The target is the 1-deoxy-D-xylulose 5-phosphate reductoisomerase N-terminal domain-containing protein from a Chloroflexota bacterium.

Target sequence: MVIKKKGLAILGSTGSIGTQTLDIVRSFPNNFKVIGLAANNNIACLKNQIEEFSPKSISFNPSSPNKHFLKHFSYSNILMEDMVKDPDVDIVIAATNGCSSLKPIIEAINSKKKNWSCK

Starting nanobody, numbered sequentially along the chain: QVQLVESGGGVVQTGDSLMLSCTVSGHISDDARLGWFRQTPRKQREFVAAISWKRGITIYGNSVKGRFTVSRDNAKNMVYLRMNSLKPEDTAVYFCAVLQEPGGPALNPDNFDYWGQGTQVTVSS

Predicted complex (target, then binder):
């Protein structure tokens, strides 16, 4: 009777498609859960997303000057390739700017996950 | 099965501080989030604050931000709400709640799996 929520990994979570994906999660909280959030340099936005959604894992640019905003959260900064392999991830939303890396998408396909390609 | 028991409510004056406690019995997932909600008569439950169980990540409702602090003690299975600078508008029944799964939005009471019975906080003028 209980519908199992679909786990999302959102690559580019702070961009336009990523934030729209999170709006969908807010509207359908019984259908979706956020397993992974990955961003590049918008660490302030990522921080707010972590506070709201409490994901299982995060990924961000380790060279970002603002990474100190995340130190209190006790997350390891993992690779997007590793994030998408998590068995809790059912759907990968590839919302990074201009397909900045195909490697995480390829790993999701090899793990037989449903995937959204970038435009 | 999880059970939650709130304590520490009472009658206080405007400007006072009060600390609520929530004793949690049963299994709590590492990925769980524990929250505080409050309700006045004739109103829906309002989000107050939440904390993730393992990592201690906090989020606050706009009306309490800067005044209230949520914390937890994993070893004692306790969640706390420290309420400072109390106002008459903070008068409500305060509920502790648990959401076992990661990744749900913290603000929606309908998604929390388990609820306590509540404790009354009354702030006099």
């Amino acid at each position: 009777m209980v519908i199992k929520k679909k786990g999302l990994a959102i690559l580019g979570s702070t961009g336009s498609i990523g934030t729209q994906t999170l709006d969908i999660v807010r509207s359908f909280p019984n259908n979706f859960k956020v397993i992974g959030l990955a961003a590049n340099n918008n660490i302030a936005c990522l921080k707010n997303q972590i506070e709201e959604f409490s994901p299982k894992s995060i990924s961000f640019n380790p060279s970002s000057p603002n990474k100190h905003f995340l130190k209190h959260f006790s997350y390891s900064n993992i690779l997007m390739e590793d994030m998408v392999k998590d068995p809790d991830v059912d759907i990968v939303i590839a919302a990074t700017n201009g397909c900045s890396s195909l490697k995480p998408i390829i790993e999701a396909i090899n793990s037989k996950k449903k995937n959204w390609s970038c435009k | 099965q999880v059970q939650l028991v709130e304590s520490g409510g009472g009658v206080v004056q405007t400007g006072d501080s009060l600390m609520l406690s929530c004793t949690v019995s049963g299994h709590i997932s590492d990925d769980a989030r524990l929250g505080w909600f409050r309700q006045t008569p004739r109103k829906q439950r309002e989000f107050v604050a939440a904390i993730s169980w393992k990592r201690g990540i906090t989020i606050y409702g706009n009306s309490v931000k800067g005044r209230f602090t949520v914390s937890r003690d994993n070893a004692k299975n306790m969640v706390y709400l420290r309420m400072n600078s109390l106002k008459p508008e903070d008068t409500a029944v305060y509920f502790c709640a648990v959401l076992q799964e990661p990744g749900g939005p913290a603000l929606n009471p309908d998604n929390f799996d388990y609820w306590g019975q509540g404790t009354q906080v009354t702030v006099s003028s």

Every structure and outcome here reflects a computed view of the interface, not a laboratory measurement.

## Step 1: R33Q

The R33Q variant is predicted to bind far worse than its parent, the starting design. In the binder's CDR1, R33 hydrogen-bonds to the backbone of target E52 and F53 and rests against F53 and S54. With glutamine, no reliable pose emerges. It can donate hydrogen bonds too, but probably lacks the reach or charge needed at this helix end.

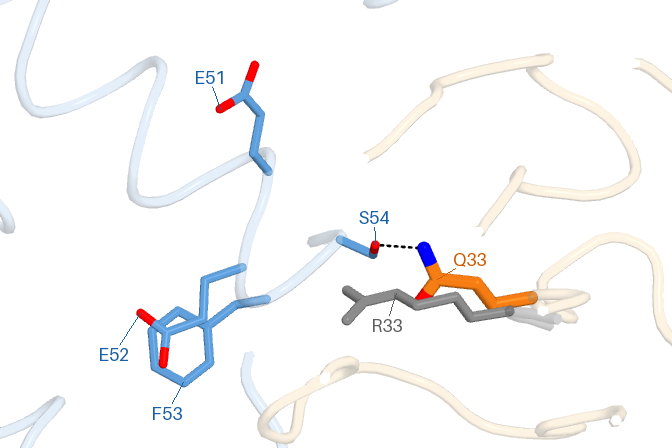
R33Q, with the old side chain gray, the new one orange, and target E51, E52, F53 and S54 blue. In every panel, a dashed line is a polar contact in that particular model; the discussion ignores those that don't recur across predictions.

## Step 2: G103V

Put simply, G103V makes the modelled binder stick much less tightly. G103, in CDR3, forms backbone-to-backbone hydrogen bonds with target V34, F53 and S54, whereas the valine variant cannot be placed with confidence. Such a close approach of main chains likely leaves no room for a side chain.

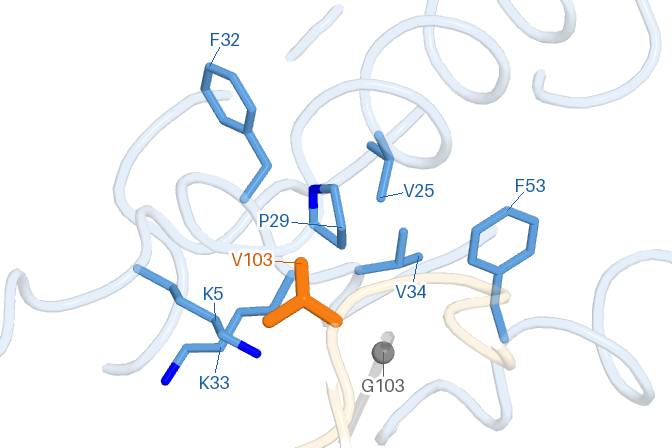
G103V laid onto the parent's pose, near target K33, V34 and F53.

## Step 3: R33V

The substitution is R33V, and the predicted hold on the target is far looser. Valine's side chain cannot replace arginine's hydrogen bonds to the target's E52 and F53 backbone, and no convincing complex forms. Together with the glutamine result, this suggests a need for a long, charged donor.

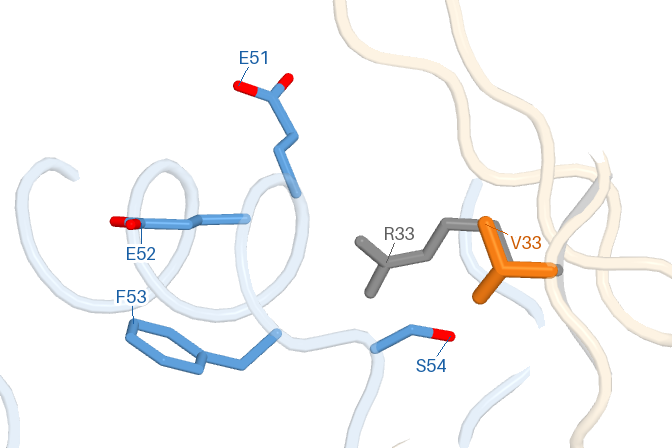
R33V beside target E51, E52, F53 and S54.

## Step 4: P105M

If P105M goes ahead, the parent is expected to remain the better binder. P105 in CDR3 lies against target P29 and F53, while methionine touches R26 and F53. Binder P102 gains contact with target K56, but binder A106 loses its backbone hydrogen bond to target E52, and binder R33 and N111 stop packing against target F53 and P29, respectively. The longer side chain seems to displace the loop.

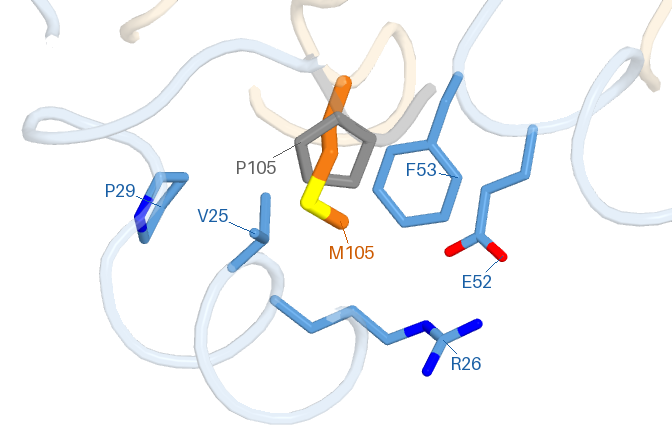
P105M among target R26, P29, E52 and F53.

## Step 5: G103K

Following G103K, the computed complex is much less stable. Glycine's backbone pairing with target V34, F53 and S54 gives way to an uncertain pose. Lysine is more flexible than valine, but apparently no easier to accommodate.

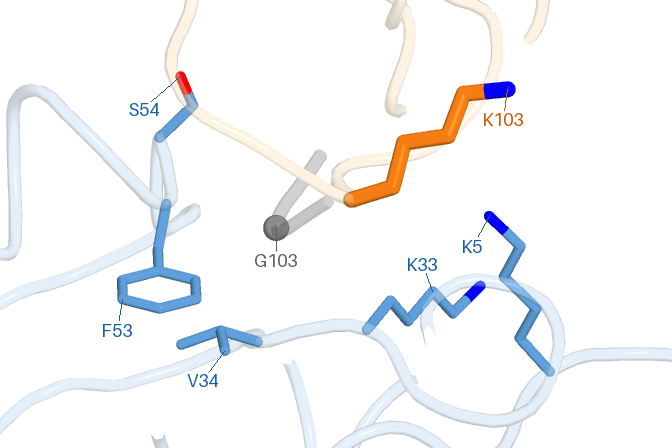
G103K with target K5, K33, V34, F53 and S54.

## Step 6: R55I

In predicted binding, the R55I variant falls far short of the parent. R55 in CDR2 leans on target Y75, and with isoleucine the binder finds no dependable position. Arginine's long chain and flat, charged tip suit an aromatic neighbour in a way that a short, branched hydrocarbon may not.

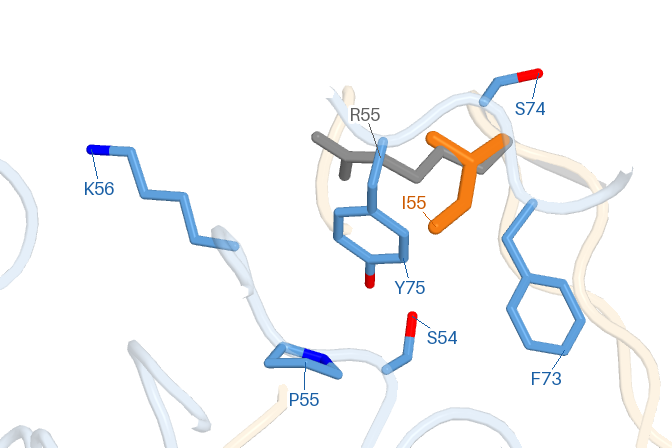
R55I laid onto the parent's pose, near target F73, S74 and Y75.

## Step 7: G103Q

In short, G103Q is expected to leave the binder clinging far more weakly. No trustworthy arrangement replaces glycine's hydrogen bonds to target V34, F53 and S54. A neutral polar side chain fares like the hydrophobic and charged ones, which points to space or backbone geometry as the constraint.

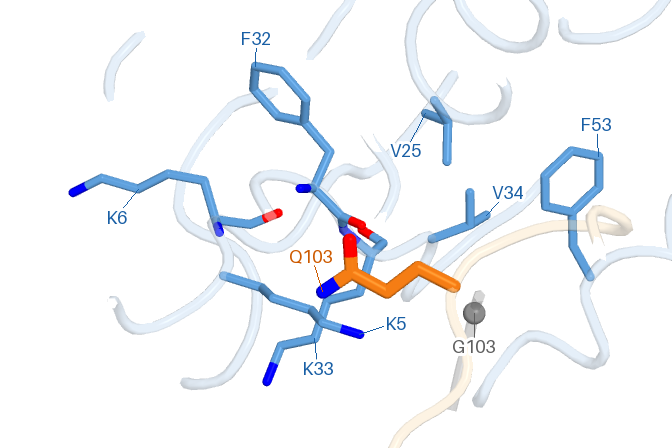
G103Q superimposed on the parent's pose, with target K5, K33, V34 and F53.

## Step 8: R55M

With R55M, the effect is a much looser modelled grip. The parent's R55 contacts target Y75, but the variant has no well-defined pose. Methionine is long and unbranched, so the result hints that arginine's charged, hydrogen-bonding tip matters as well as its shape.

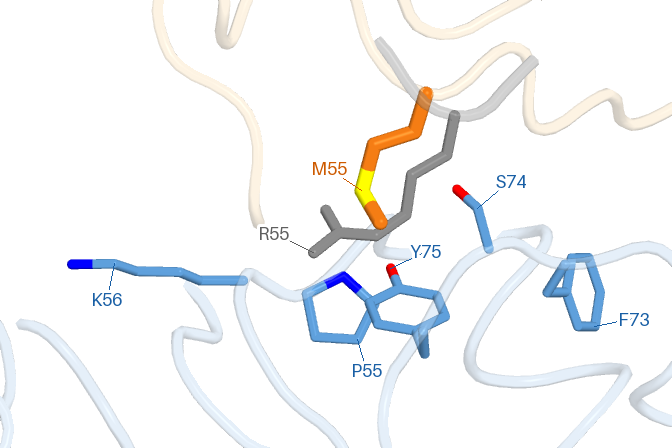
R55M beside target K56, F73, S74 and Y75.

## Step 9: L107K

Once L107K is made, the parent is outperformed in predicted binding, and this variant becomes the new parent. Neither leucine nor lysine at this CDR3 position keeps a steady contact with the target, so the contacts do not explain the gain. An indirect effect on the loop is possible.

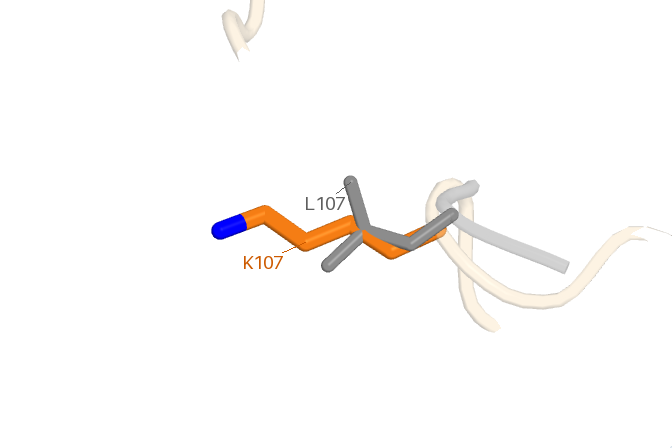
L107K, with no target residue close enough to be drawn.

## Step 10: G103D

After G103D, the complex is predicted to be far less stable. In the new parent, G103 still bonds to the main chain of target V34, F53 and S54, and aspartate leaves the binding mode unresolved. Crowding is again the likely cause, perhaps worsened by a negative charge near backbone carbonyls.

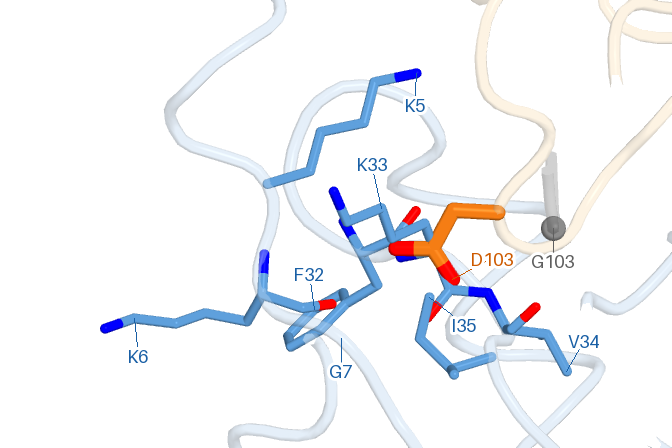
G103D laid onto the parent's pose, near target K5, K33 and V34.

## Step 11: G104F

The G104F variant's computed binding roughly parallels the parent's, and the substitution is not kept. G104 in CDR3 only grazes target E52 and F53, whereas phenylalanine lies against target K5 and K33. Meanwhile, binder P105 loses contact with target R26 and P29, and binder N111 loses a hydrogen bond to target K5. The gains and losses plausibly cancel.

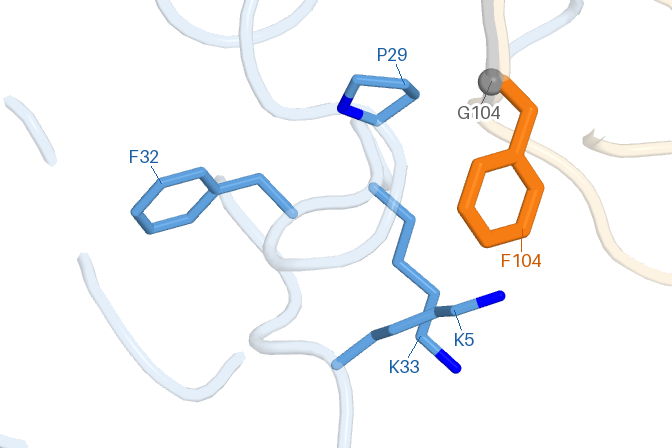
G104F with target K5, P29, F32 and K33.

## Step 12: I57N

Simply put, I57N makes the binder stick less tightly in the prediction. I57 in CDR2 sits against target E51 and F73, and asparagine retains only F73. A smaller, polar side chain probably covers the aromatic ring and the glutamate's aliphatic stem less well.

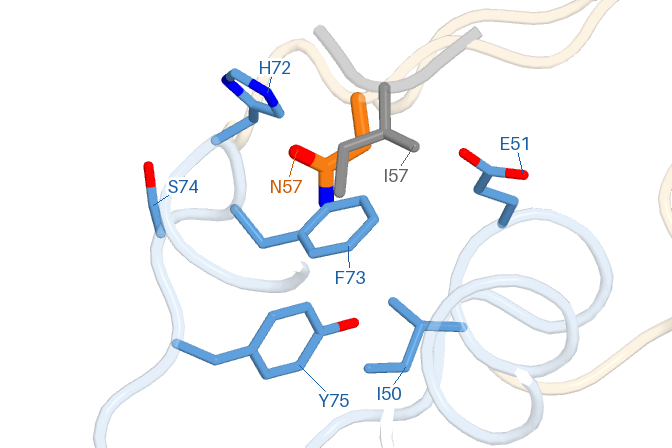
I57N near target E51, F73 and Y75.

## Step 13: G103T

The change is G103T, and the expected hold is far weaker. Where glycine pairs with the backbone of target V34, F53 and S54, threonine yields no credible placement. It branches much as valine does, and its hydroxyl apparently cannot make up for the bulk.

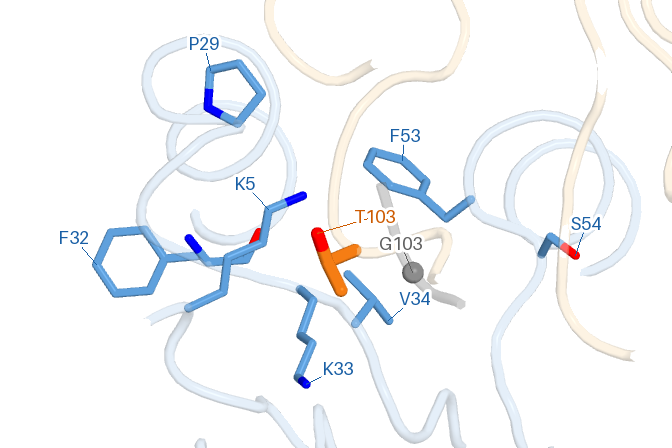
G103T superimposed on the parent's pose, with target V34, F53 and S54.

## Step 14: R55M with K107 present

If R55M is made alongside K107, the parent stays the better predicted binder. Here binder R55 hydrogen-bonds to the backbone of target S74 and touches both S74 and Y75, while methionine keeps only the Y75 contact. The penalty is smaller than in step 8, but again suggests that packing alone cannot replace arginine.

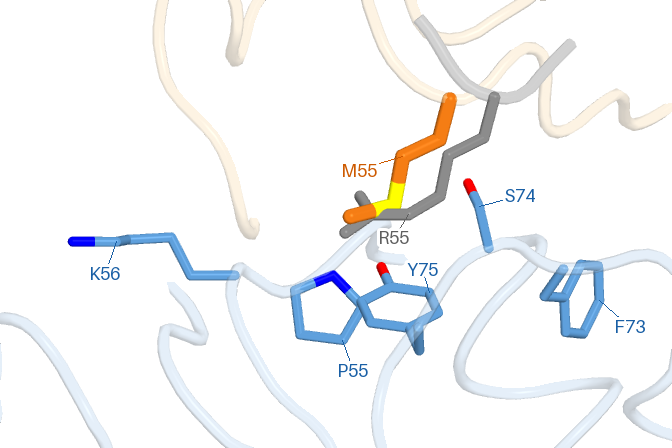
R55M near target P55, F73, S74 and Y75.

## Step 15: E101H

Following E101H, the modelled complex is much less stable. E101 in CDR3 forms a salt bridge with target K33. Histidine instead hydrogen-bonds to target K5 and rests against both lysines. It stays in contact but carries no negative charge, so charge pairing is probably what matters here.

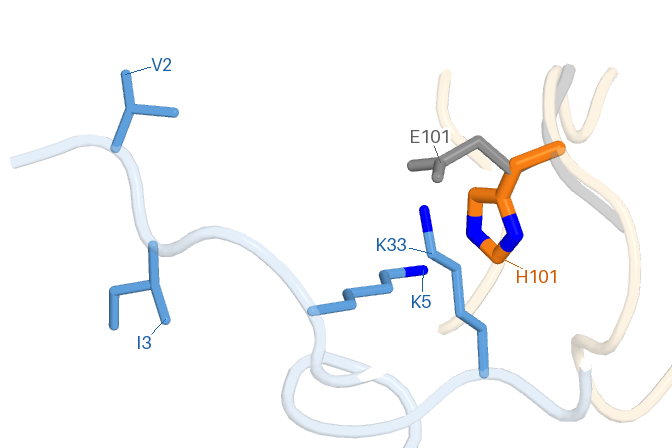
E101H with target V2, I3, K5 and K33.

## Step 16: A106N

The A106N variant underperforms the parent by a wide margin in predicted binding. A106 in CDR3 nestles against target E52 and shares a main-chain hydrogen bond with it. With asparagine the docking becomes uncertain, perhaps because the larger side chain keeps the backbones apart.

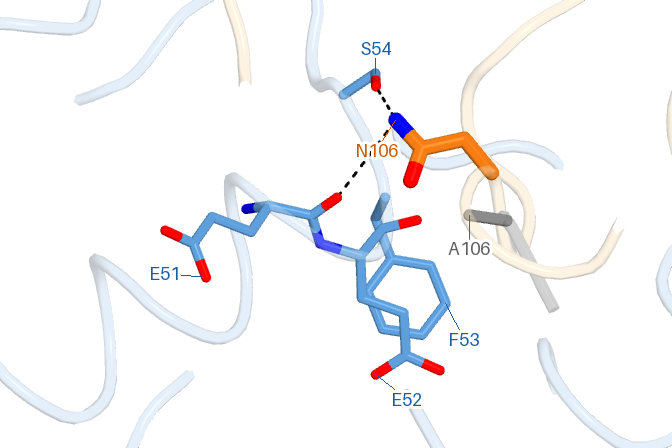
A106N beside target E51, E52, F53 and S54.

## Step 17: F112Y

In plain terms, F112Y is predicted to make the binder stick more tightly, and it joins L107K in the parent. Neither residue at this CDR3 position contacts the target consistently, but the backbone of binder D110 gains a hydrogen bond to target N30. The added hydroxyl may act indirectly, by adjusting how the loop sits.

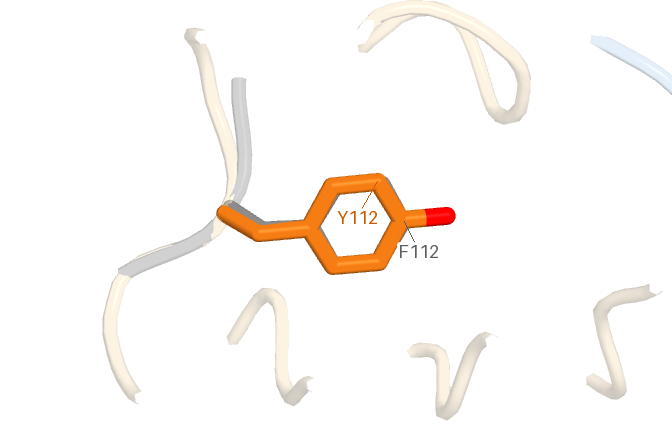
F112Y, with no target residue near enough to be shown.

## Step 18: P105S

The substitution is P105S, and the computed hold is tighter, so it is kept. Proline touches target R26, P29 and F53, whereas serine hydrogen-bonds to target E52 and lies against E52 and F53. Binder D110 trades its hydrogen bond to target N30 for contact with P29. Given methionine's setback in an earlier parent, the benefit likely comes from a small polar side chain, beyond simply removing proline.

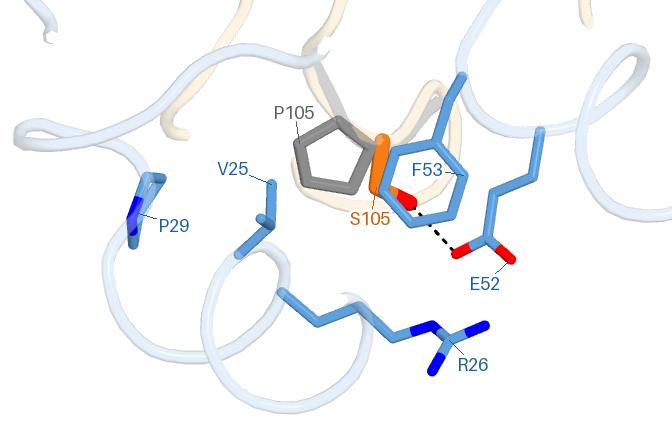
P105S among target R26, P29, E52 and F53.

## The final design

The best design carries L107K, F112Y and P105S. It is predicted to bind far better than the starting nanobody, with a confidently modelled interface.

Final sequence: QVQLVESGGGVVQTGDSLMLSCTVSGHISDDARLGWFRQTPRKQREFVAAISWKRGITIYGNSVKGRFTVSRDNAKNMVYLRMNSLKPEDTAVYFCAVLQEPGGSAKNPDNYDYWGQGTQVTVSS

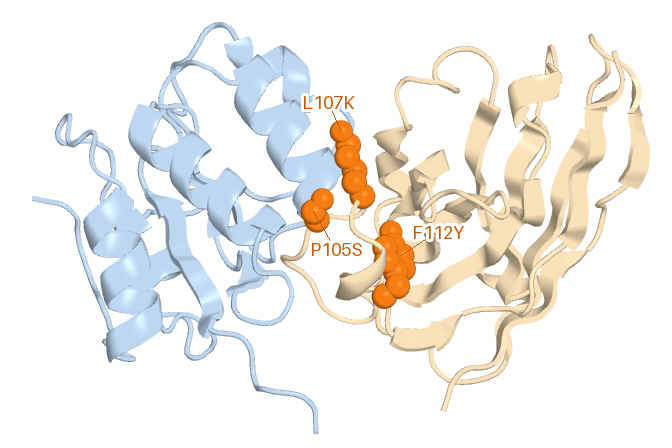
The whole final complex, with the target pale blue, the binder pale orange and the side chains changed by P105S, L107K and F112Y as orange spheres.

## What this target wants from a binder

The predictions favor a binder that engages the target's backbone at E52, F53 and S54, where a helix ends, and at V34 in the nearby strand. On the binder, that calls for arginine at 33, glycine at 103 and a small residue such as alanine at 106. Serine at 105 adds a hydrogen bond to target E52 while staying against F53.

Around this core, the predictions favor arginine at binder position 55 against target S74 and Y75, and hydrophobic isoleucine at 57 against target E51, F73 and Y75. Binder I59 also touches target E51 and E52, though no substitution tests it. Position 101 appears to need a negative charge, which in the final design pairs with target K5 and K33. Lysine at 107 and tyrosine at 112 are favored without steady target contacts, so CDR3 positions outside the contact surface deserve attention too.

The models argue against adding a side chain at binder position 103, replacing the arginine at 33 or 55, or removing the acid at 101. They also disfavor methionine at 105 and asparagine at 57 or 106. Phenylalanine at 104 is tolerated, but its new contacts come at the expense of existing ones and bring no predicted gain.